# Shaping a nanobody against a V-type ATPase F subunit

The target was the F subunit of a vacuolar H+-transporting two-sector ATPase from Pseudomonadota. The site centered on an exposed beta strand, flanked by loops and by helices bearing charged side chains.

Target sequence: MQAVAFIGDELSATGFRLAGAAVFIVPPSEAGEALETARAESELVLIAAAHARTVSADLLDEALRSVRPLTVVVEDVLSRQPPPDLELEMRRALGVEIA

The starting binder, a 126-residue nanobody: EVQLVESGGGLVQPGGSLRLSCAASGRTSFIGIMAWFRQAPGQEREFVAGIYVHDGTTLYADSVRGRFTNSRDNSKNTLYLQMNSLRAEDTAVYYCAANKYENGLGYDSPENYHYWGQGTLVTVSS

Modelled complex:
Amino acid sequence: MQAVAFIGDELSATGFRLAGAAVFIVPPSEAGEALETARAESELVLIAAAHARTVSADLLDEALRSVRPLTVVVEDVLSRQPPPDLELEMRRALGVEIA
Amino acid sequence: EVQLVESGGGLVQPGGSLRLSCAASGRTSFIGIMAWFRQAPGQEREFVAGIYVHDGTTLYADSVRGRFTNSRDNSKNTLYLQMNSLRAEDTAVYYCAANKYENGLGYDSPENYHYWGQGTLVTVSS
Repeated sequence: MQAVAFIGDELSATGFRLAGAAVFIVPPSEAGEALETARAESELVLIAAAHARTVSADLLDEALRSVRPLTVVVEDVLSRQPPPDLELEMRRALGVEIA
Repeated sequence: EVQLVESGGGLVQPGGSLRLSCAASGRTSFIGIMAWFRQAPGQEREFVAGIYVHDGTTLYADSVRGRFTNSRDNSKNTLYLQMNSLRAEDTAVYYCAANKYENGLGYDSPENYHYWGQGTLVTVSS
């Protein structure tokens, strides 16, 4: 069981891997299979927006509504930094809380 | 499904060299990391070397750093382990392993790998 998984392109993935995440570097057309595997093996799943757009609406809706694992769509690496609420969720999942 | 087949094991004298190969077949586009593990008689499997497929970053156990080189060919279907300056303690069955993602943590834990080869025996003896 992994704490955090990231699904996206190669450029985005390196930072997440260095932070300790399990990274799925796949083309967007394979994002659905990656999402199913990540949800089975991780507590928090981050999926790049470009990849999320190719996942079936039913699968994505199920993932986004699920409390466990939590699934969050993130902007790609060219968006510079994650939203503040995503940063908090990643820190919680990796065991780094800010009081 | 991914299938891994190791080859290149054999008998070699201390100080000698040997090159192992691991041929991957099947759905190889889903491989995120490939690695070598080894198991001596009566011991648990231990990590030897790994490579993150997408950027080519190599990882080594301290016991083999500087003596072993992990690499992949341009076809990206075959993993190699060049073993130099072999010692008696390198005697083991060497296993090729692969995973569907690149592990930021736990790349050295055999429990985290989805695919395994059958192993190839390396014996280092006078």

All structures here were computed, and every binding outcome is a prediction drawn from a modeled interface, with nothing measured. Each mutant was made from the best design so far, called the parent, and compared with it. Residues are numbered sequentially along each chain, without an antibody numbering scheme, and all mutations were in the binder.

## The three binding loops and their footprint

The first mutant changed Tyr52 to Asn in CDR2, where the tyrosine had rested against target Arg17. Predicted binding went sharply down. The model could not place the mutant reliably, so any reason is an inference, but a small amide may have been a poor substitute for a broad ring.

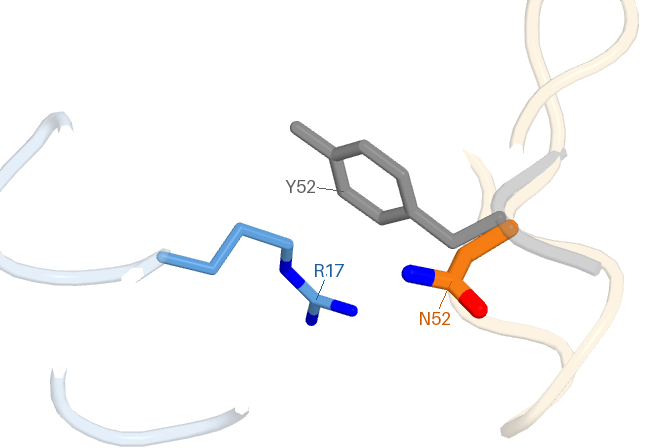
Tyr52 to Asn, laid onto the parent's pose near target Arg17, with the old side chain gray, the new one orange and the target blue. Each close-up shows one of several predicted models, with close polar atoms joined by dashes; the description keeps to bonds found in a majority of the models.

Next came Phe30 to Met, Thr57 to Glu and Gly104 to Ile. Phe30 had lain against target Glu30, Thr57 had grazed target Arg17, and Gly104 had shared a backbone hydrogen bond with target Ala21. With these in place, the target was predicted to be engaged worse than by the parent.

Met30 reached target Val26, Glu33 and Ala34, Glu57 found no lasting partner, and Ile104 traded the backbone bond for contact with target Arg17 and Leu18. Elsewhere, binder Tyr52 and Glu102 stopped packing against target Arg17, and binder Tyr101 lost its hydrogen bond to target Glu41. The losses may have outweighed the gains, though no single mutation could be blamed.

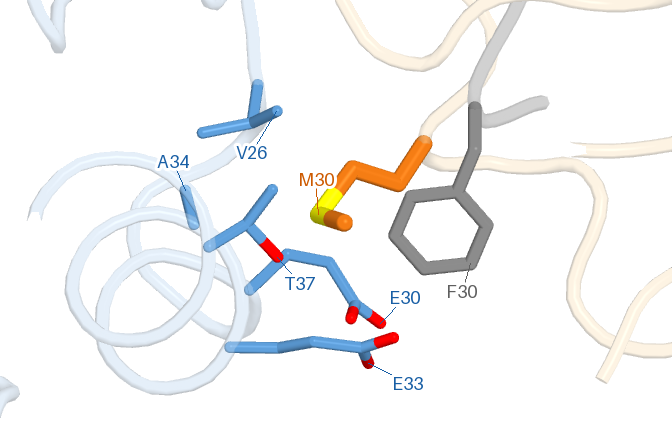
Phe30 to Met, with target Val26, Glu30, Glu33, Ala34 and Thr37.

Tyr52 to Ile put a branched hydrocarbon in place of the ring beside target Arg17. The computed binding call was greatly weakened relative to the parent, and no dependable pose emerged. Since both Asn and Ile fared badly, the position probably needed the size or flatness of a ring.

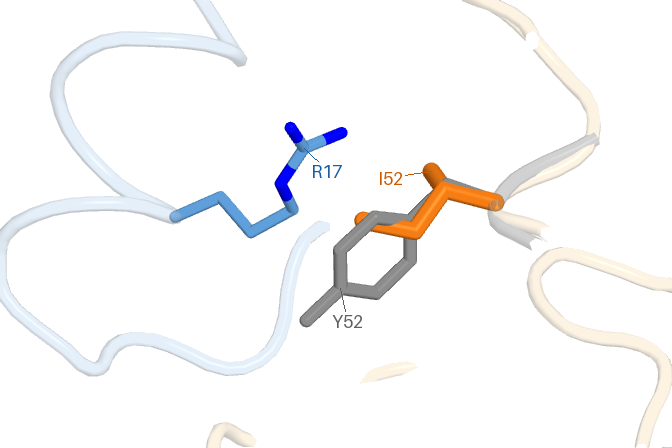
Tyr52 to Ile, laid onto the parent's pose, with target Arg17.

Phe30 to His was paired with Asn103 to Asp. The phenylalanine had touched target Glu30, while the asparagine had only brushed target Gln2 and Ala21. The prediction for this pair was a steep drop in binding, with no trustworthy pose. A more polar ring and an added negative charge near an acidic site were both plausible causes.

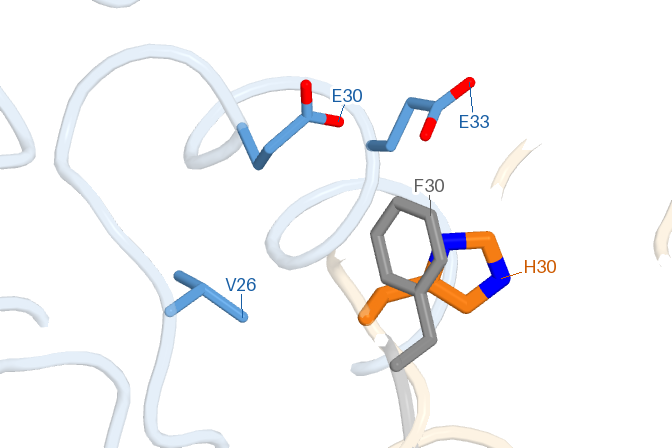
Phe30 to His, with target Val26, Glu30 and Glu33.

In CDR3, Tyr101 to Asn came with Gly104 to Ser. Tyr101 had covered target Gln2, Ala22 and Phe24 and hydrogen-bonded to target Glu41, while Gly104 had bonded to the backbone of target Ala21. With both mutations in place, modeled engagement was far worse than the parent's, and the pose was uncertain. Removing a large ring from the strand was a likely cost, although serine may also have restricted the loop's shape.

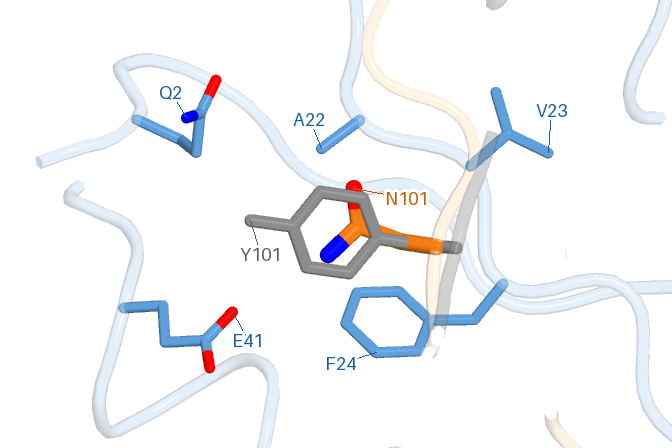
Tyr101 to Asn, with target Gln2, Ala22, Val23, Phe24 and Glu41.

Asp55 to Gln replaced the CDR2 residue that had formed a salt bridge with target Arg17. Predicted binding weakened relative to the parent. Gln55 hydrogen-bonded to target Glu10 instead, and the pose shifted, drawing binder Tyr52 off target Arg17 and binder His54 off target Ile25. The charge pair had probably helped hold the loop in position.

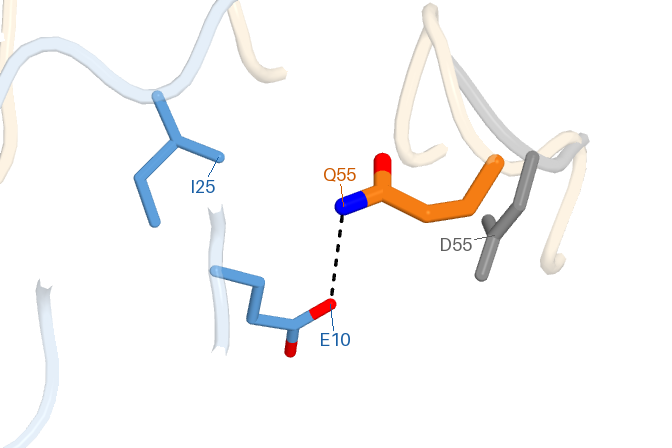
Asp55 to Gln, with the parent laid onto the new pose, near target Glu10 and Ile25.

## CDR1 at the helix, CDR3 at the strand

The next mutant combined Phe30 to Met, Ile33 to Thr and Gly104 to Ile. Phe30 had leaned on target Glu30, Ile33 had made no lasting target contact, and Gly104 had held its backbone bond to target Ala21. Predicted binding went up, and this mutant became the parent.

Met30 spread across target Val26, Glu30, Glu33 and Ala34, Ile104 met target Gly20, and Thr33 stayed off the target. Binder Arg27 and Ser29 gained polar bonds to target Glu30, and binder Lys100 settled against target Phe24. As in the earlier triple mutant, Tyr52 and Glu102 lost their packing against target Arg17, and Tyr101 its bond to target Glu41.

The two triples differed only at binder positions 33 and 57, so residues without steady target contacts had tipped the result, perhaps by changing how the loops sat.

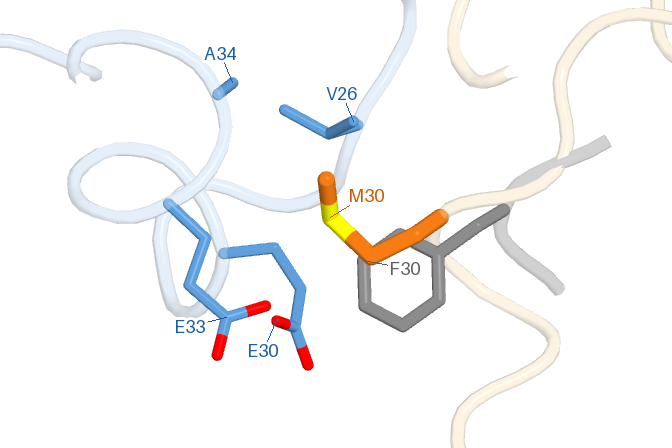
Phe30 to Met, with target Val26, Glu30, Glu33 and Ala34.

Met30 to Phe and Ile104 to Leu then changed the residues lying against that helix patch and target Gly20, respectively. With these in place, predicted engagement was far worse than the parent's. Phe30 touched only target Glu30 and Glu33, Leu104 moved to target Arg17 and Leu18, and binder Lys100 lost its packing against target Thr37. Flexible methionine may have fitted the nonpolar part of the patch better than a rigid ring, but the two mutations were not separated.

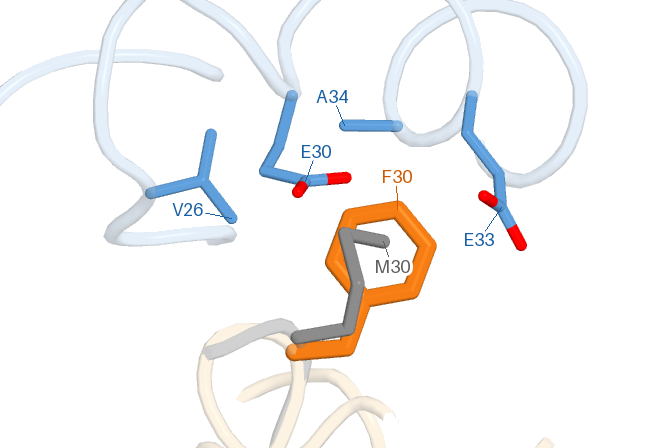
Met30 to Phe, with target Val26, Glu30, Glu33 and Ala34.

Ser29 to Val came with Asn103 to Tyr. Ser29 had touched target Pro27 and hydrogen-bonded to target Glu30, and Asn103 had done likewise with target Ala22 and Gln2. The computed binding call was much weakened, and the model settled on no clear pose. Valine's side chain cannot hydrogen-bond and tyrosine needs much more room than asparagine, so either could have been responsible.

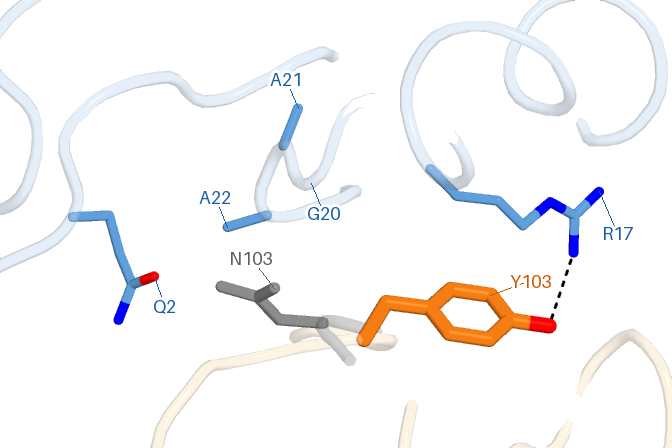
Asn103 to Tyr, with target Gln2, Arg17, Gly20, Ala21 and Ala22.

## The outskirts of the interface

Thr57 to Glu and Ser109 to Arg put charges at two positions with no lasting target contact. The prediction was that binding rose, and both were carried forward. Neither new side chain held on to the target, so the contacts did not explain the gain.

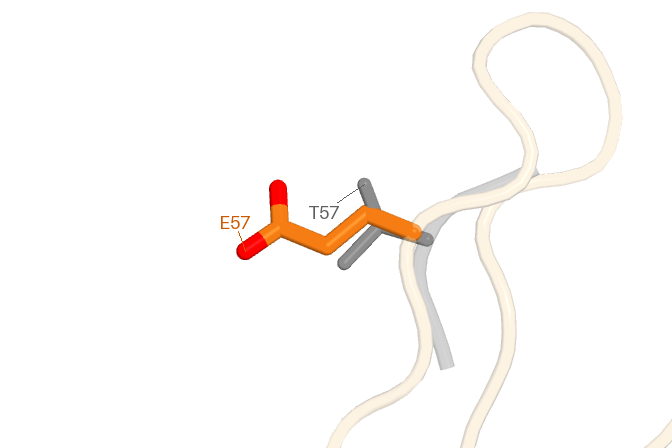
Thr57 to Glu, with no target residue close enough to draw.

Tyr52 to Phe removed the hydroxyl from a ring that, in this parent, no longer touched the target steadily. With it in place, the target was predicted to be engaged better, and the mutant became the parent. Phe52 also lacked a steady contact, leaving the cause unclear. Taken with the Asn and Ile results on the starting design, this suggested that the ring mattered, perhaps as support for the loops, while the hydroxyl was dispensable.

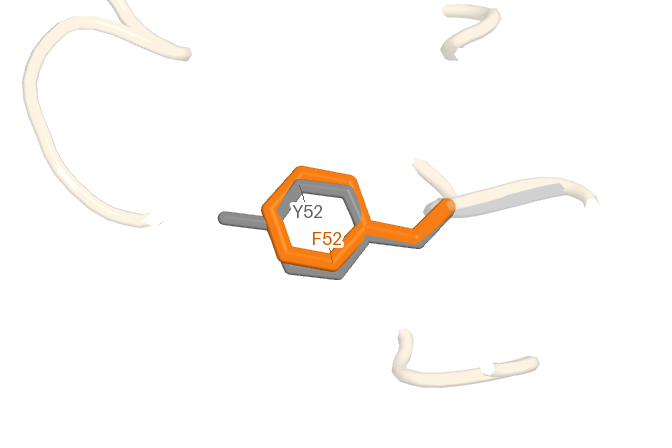
Tyr52 to Phe, with no target residue near enough to show.

## The strand and its charged neighbors

Lys100 to Leu was combined with Tyr101 to Phe. Lys100 had lain against target Phe24, hydrogen-bonded to target Thr37 and formed a salt bridge with target Glu33. Tyr101 had covered target Gln2, Ala22, Val23 and Phe24, with a hydrogen bond to that glutamine. Modeled binding weakened relative to the parent. Both replacements kept most of the packing but none of the polar bonds, suggesting that nonpolar contact alone was not enough here.

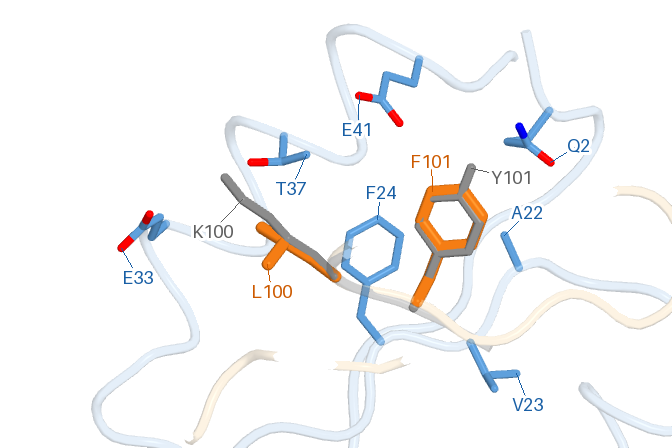
Tyr101 to Phe and Lys100 to Leu, with target Gln2, Ala22, Val23, Phe24, Glu33, Thr37 and Glu41.

Glu102 to Ser and Asn103 to Gln followed. Glu102 had made a salt bridge with target Arg17 and a backbone bond with target Val23, while Asn103 had bonded to target Gln2 and touched target Ala22. Predicted binding fell steeply. Ser102 kept the backbone bond but offered the arginine only a hydrogen bond, and Gln103 kept just the alanine contact. Binder Lys100 also lost its bonds to target Glu33 and Thr37, so several polar losses probably added up.

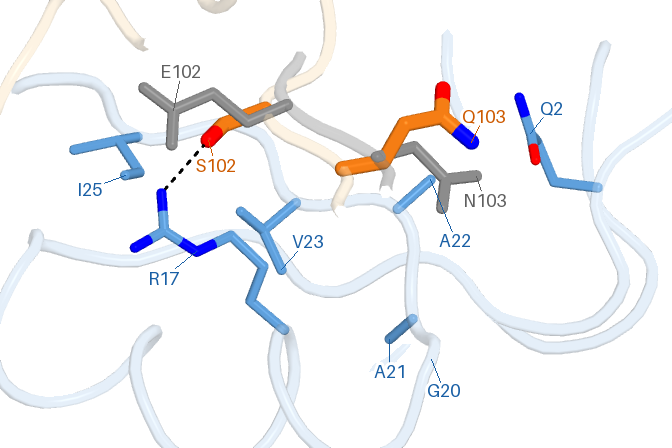
Glu102 to Ser and Asn103 to Gln, with target Gln2, Arg17, Gly20, Ala21, Ala22, Val23 and Ile25.

Glu102 to Trp changed that same partner of target Arg17 and Val23 on its own. With tryptophan in place, predicted engagement was far worse than the parent's, and no reliable pose was found. Both a small and a bulky neutral replacement had now appeared in much poorer mutants, which pointed toward a need for the negative charge.

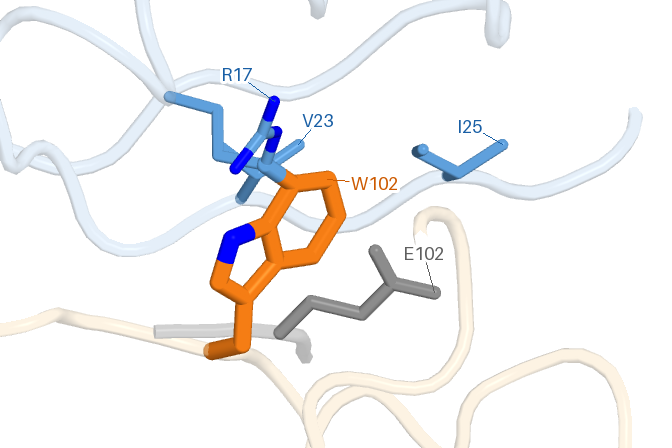
Glu102 to Trp, with target Arg17, Val23 and Ile25.

Lys100 to Arg came with Asn103 to Ser. The lysine had engaged target Phe24, Glu33 and Thr37, and the asparagine target Gln2 and Ala22. The computed binding call was about unchanged, and the parent was kept. Arg100 retained target Phe24 and Thr37, Ser103 retained target Ala22, and binder Phe52 reached target Arg17. That new contact may have offset the lost bonds to target Glu33 and Gln2.

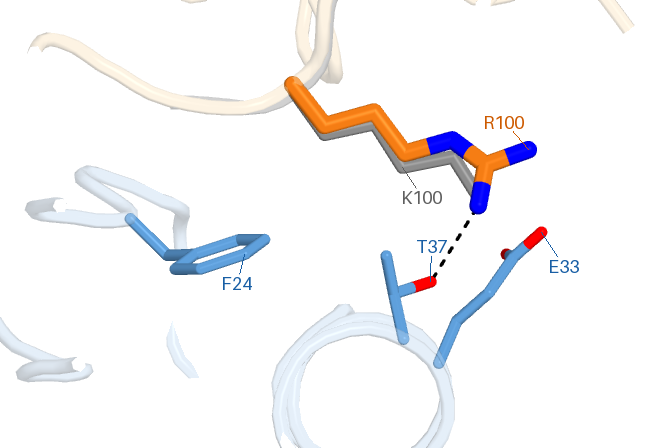
Lys100 to Arg, with target Phe24, Glu33 and Thr37.

Arg27 to His was paired with Asn112 to Phe. Arg27 had formed salt bridges with target Glu30 and Glu33, while Asn112 had skimmed target Gln2. Predicted binding went down. His27 reached the same glutamates through hydrogen bonds, and Phe112 only brushed target Met1 and Gln2. Since histidine is mostly neutral, weaker charge attraction was a likely cause, though it was not tested alone.

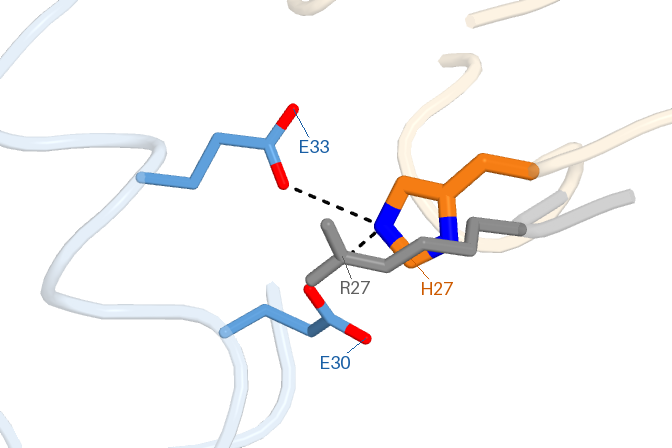
Arg27 to His, with target Glu30 and Glu33.

## What the site wants from a binder

The best design carried Phe30 to Met, Ile33 to Thr, Tyr52 to Phe, Thr57 to Glu, Gly104 to Ile and Ser109 to Arg. It had a confidently modeled interface and was predicted to bind far better than the starting nanobody.

Its sequence: EVQLVESGGGLVQPGGSLRLSCAASGRTSMIGTMAWFRQAPGQEREFVAGIFVHDGETLYADSVRGRFTNSRDNSKNTLYLQMNSLRAEDTAVYYCAANKYENILGYDRPENYHYWGQGTLVTVSS

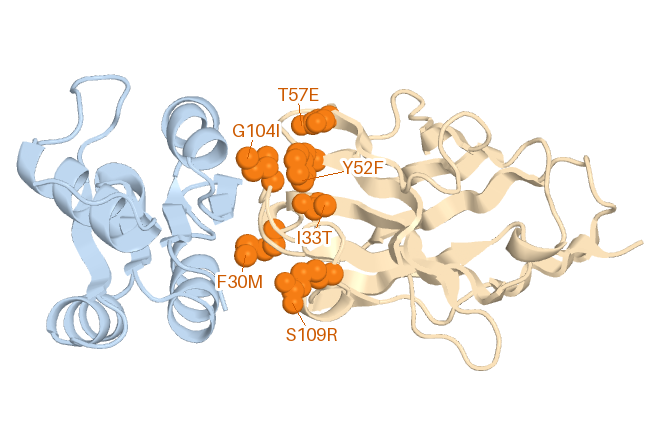
The final complex, with the target pale blue, the binder pale orange and the mutated side chains as orange spheres.

The predictions favored a CDR3 lying along the target strand, with an aromatic residue at binder position 101 over target Ala22 and Phe24, and the backbone of Glu102 paired with target Val23. Around that core they favored matched charges: binder Asp55 and Glu102 for target Arg17, binder Arg27 for target Glu30 and Glu33, and a long basic side chain at binder position 100 beside target Phe24 and Thr37.

Elsewhere in the binder, they favored Phe at 52 and small polar residues at 29 and 103. Met30, Thr33 and Ile104 were supported only as a group, as were Glu57 and Arg109. The changes to avoid, by these predictions, were removing the rings at 52 or 101, neutralizing the charged anchors, and putting bulky aromatics at 102 or 103.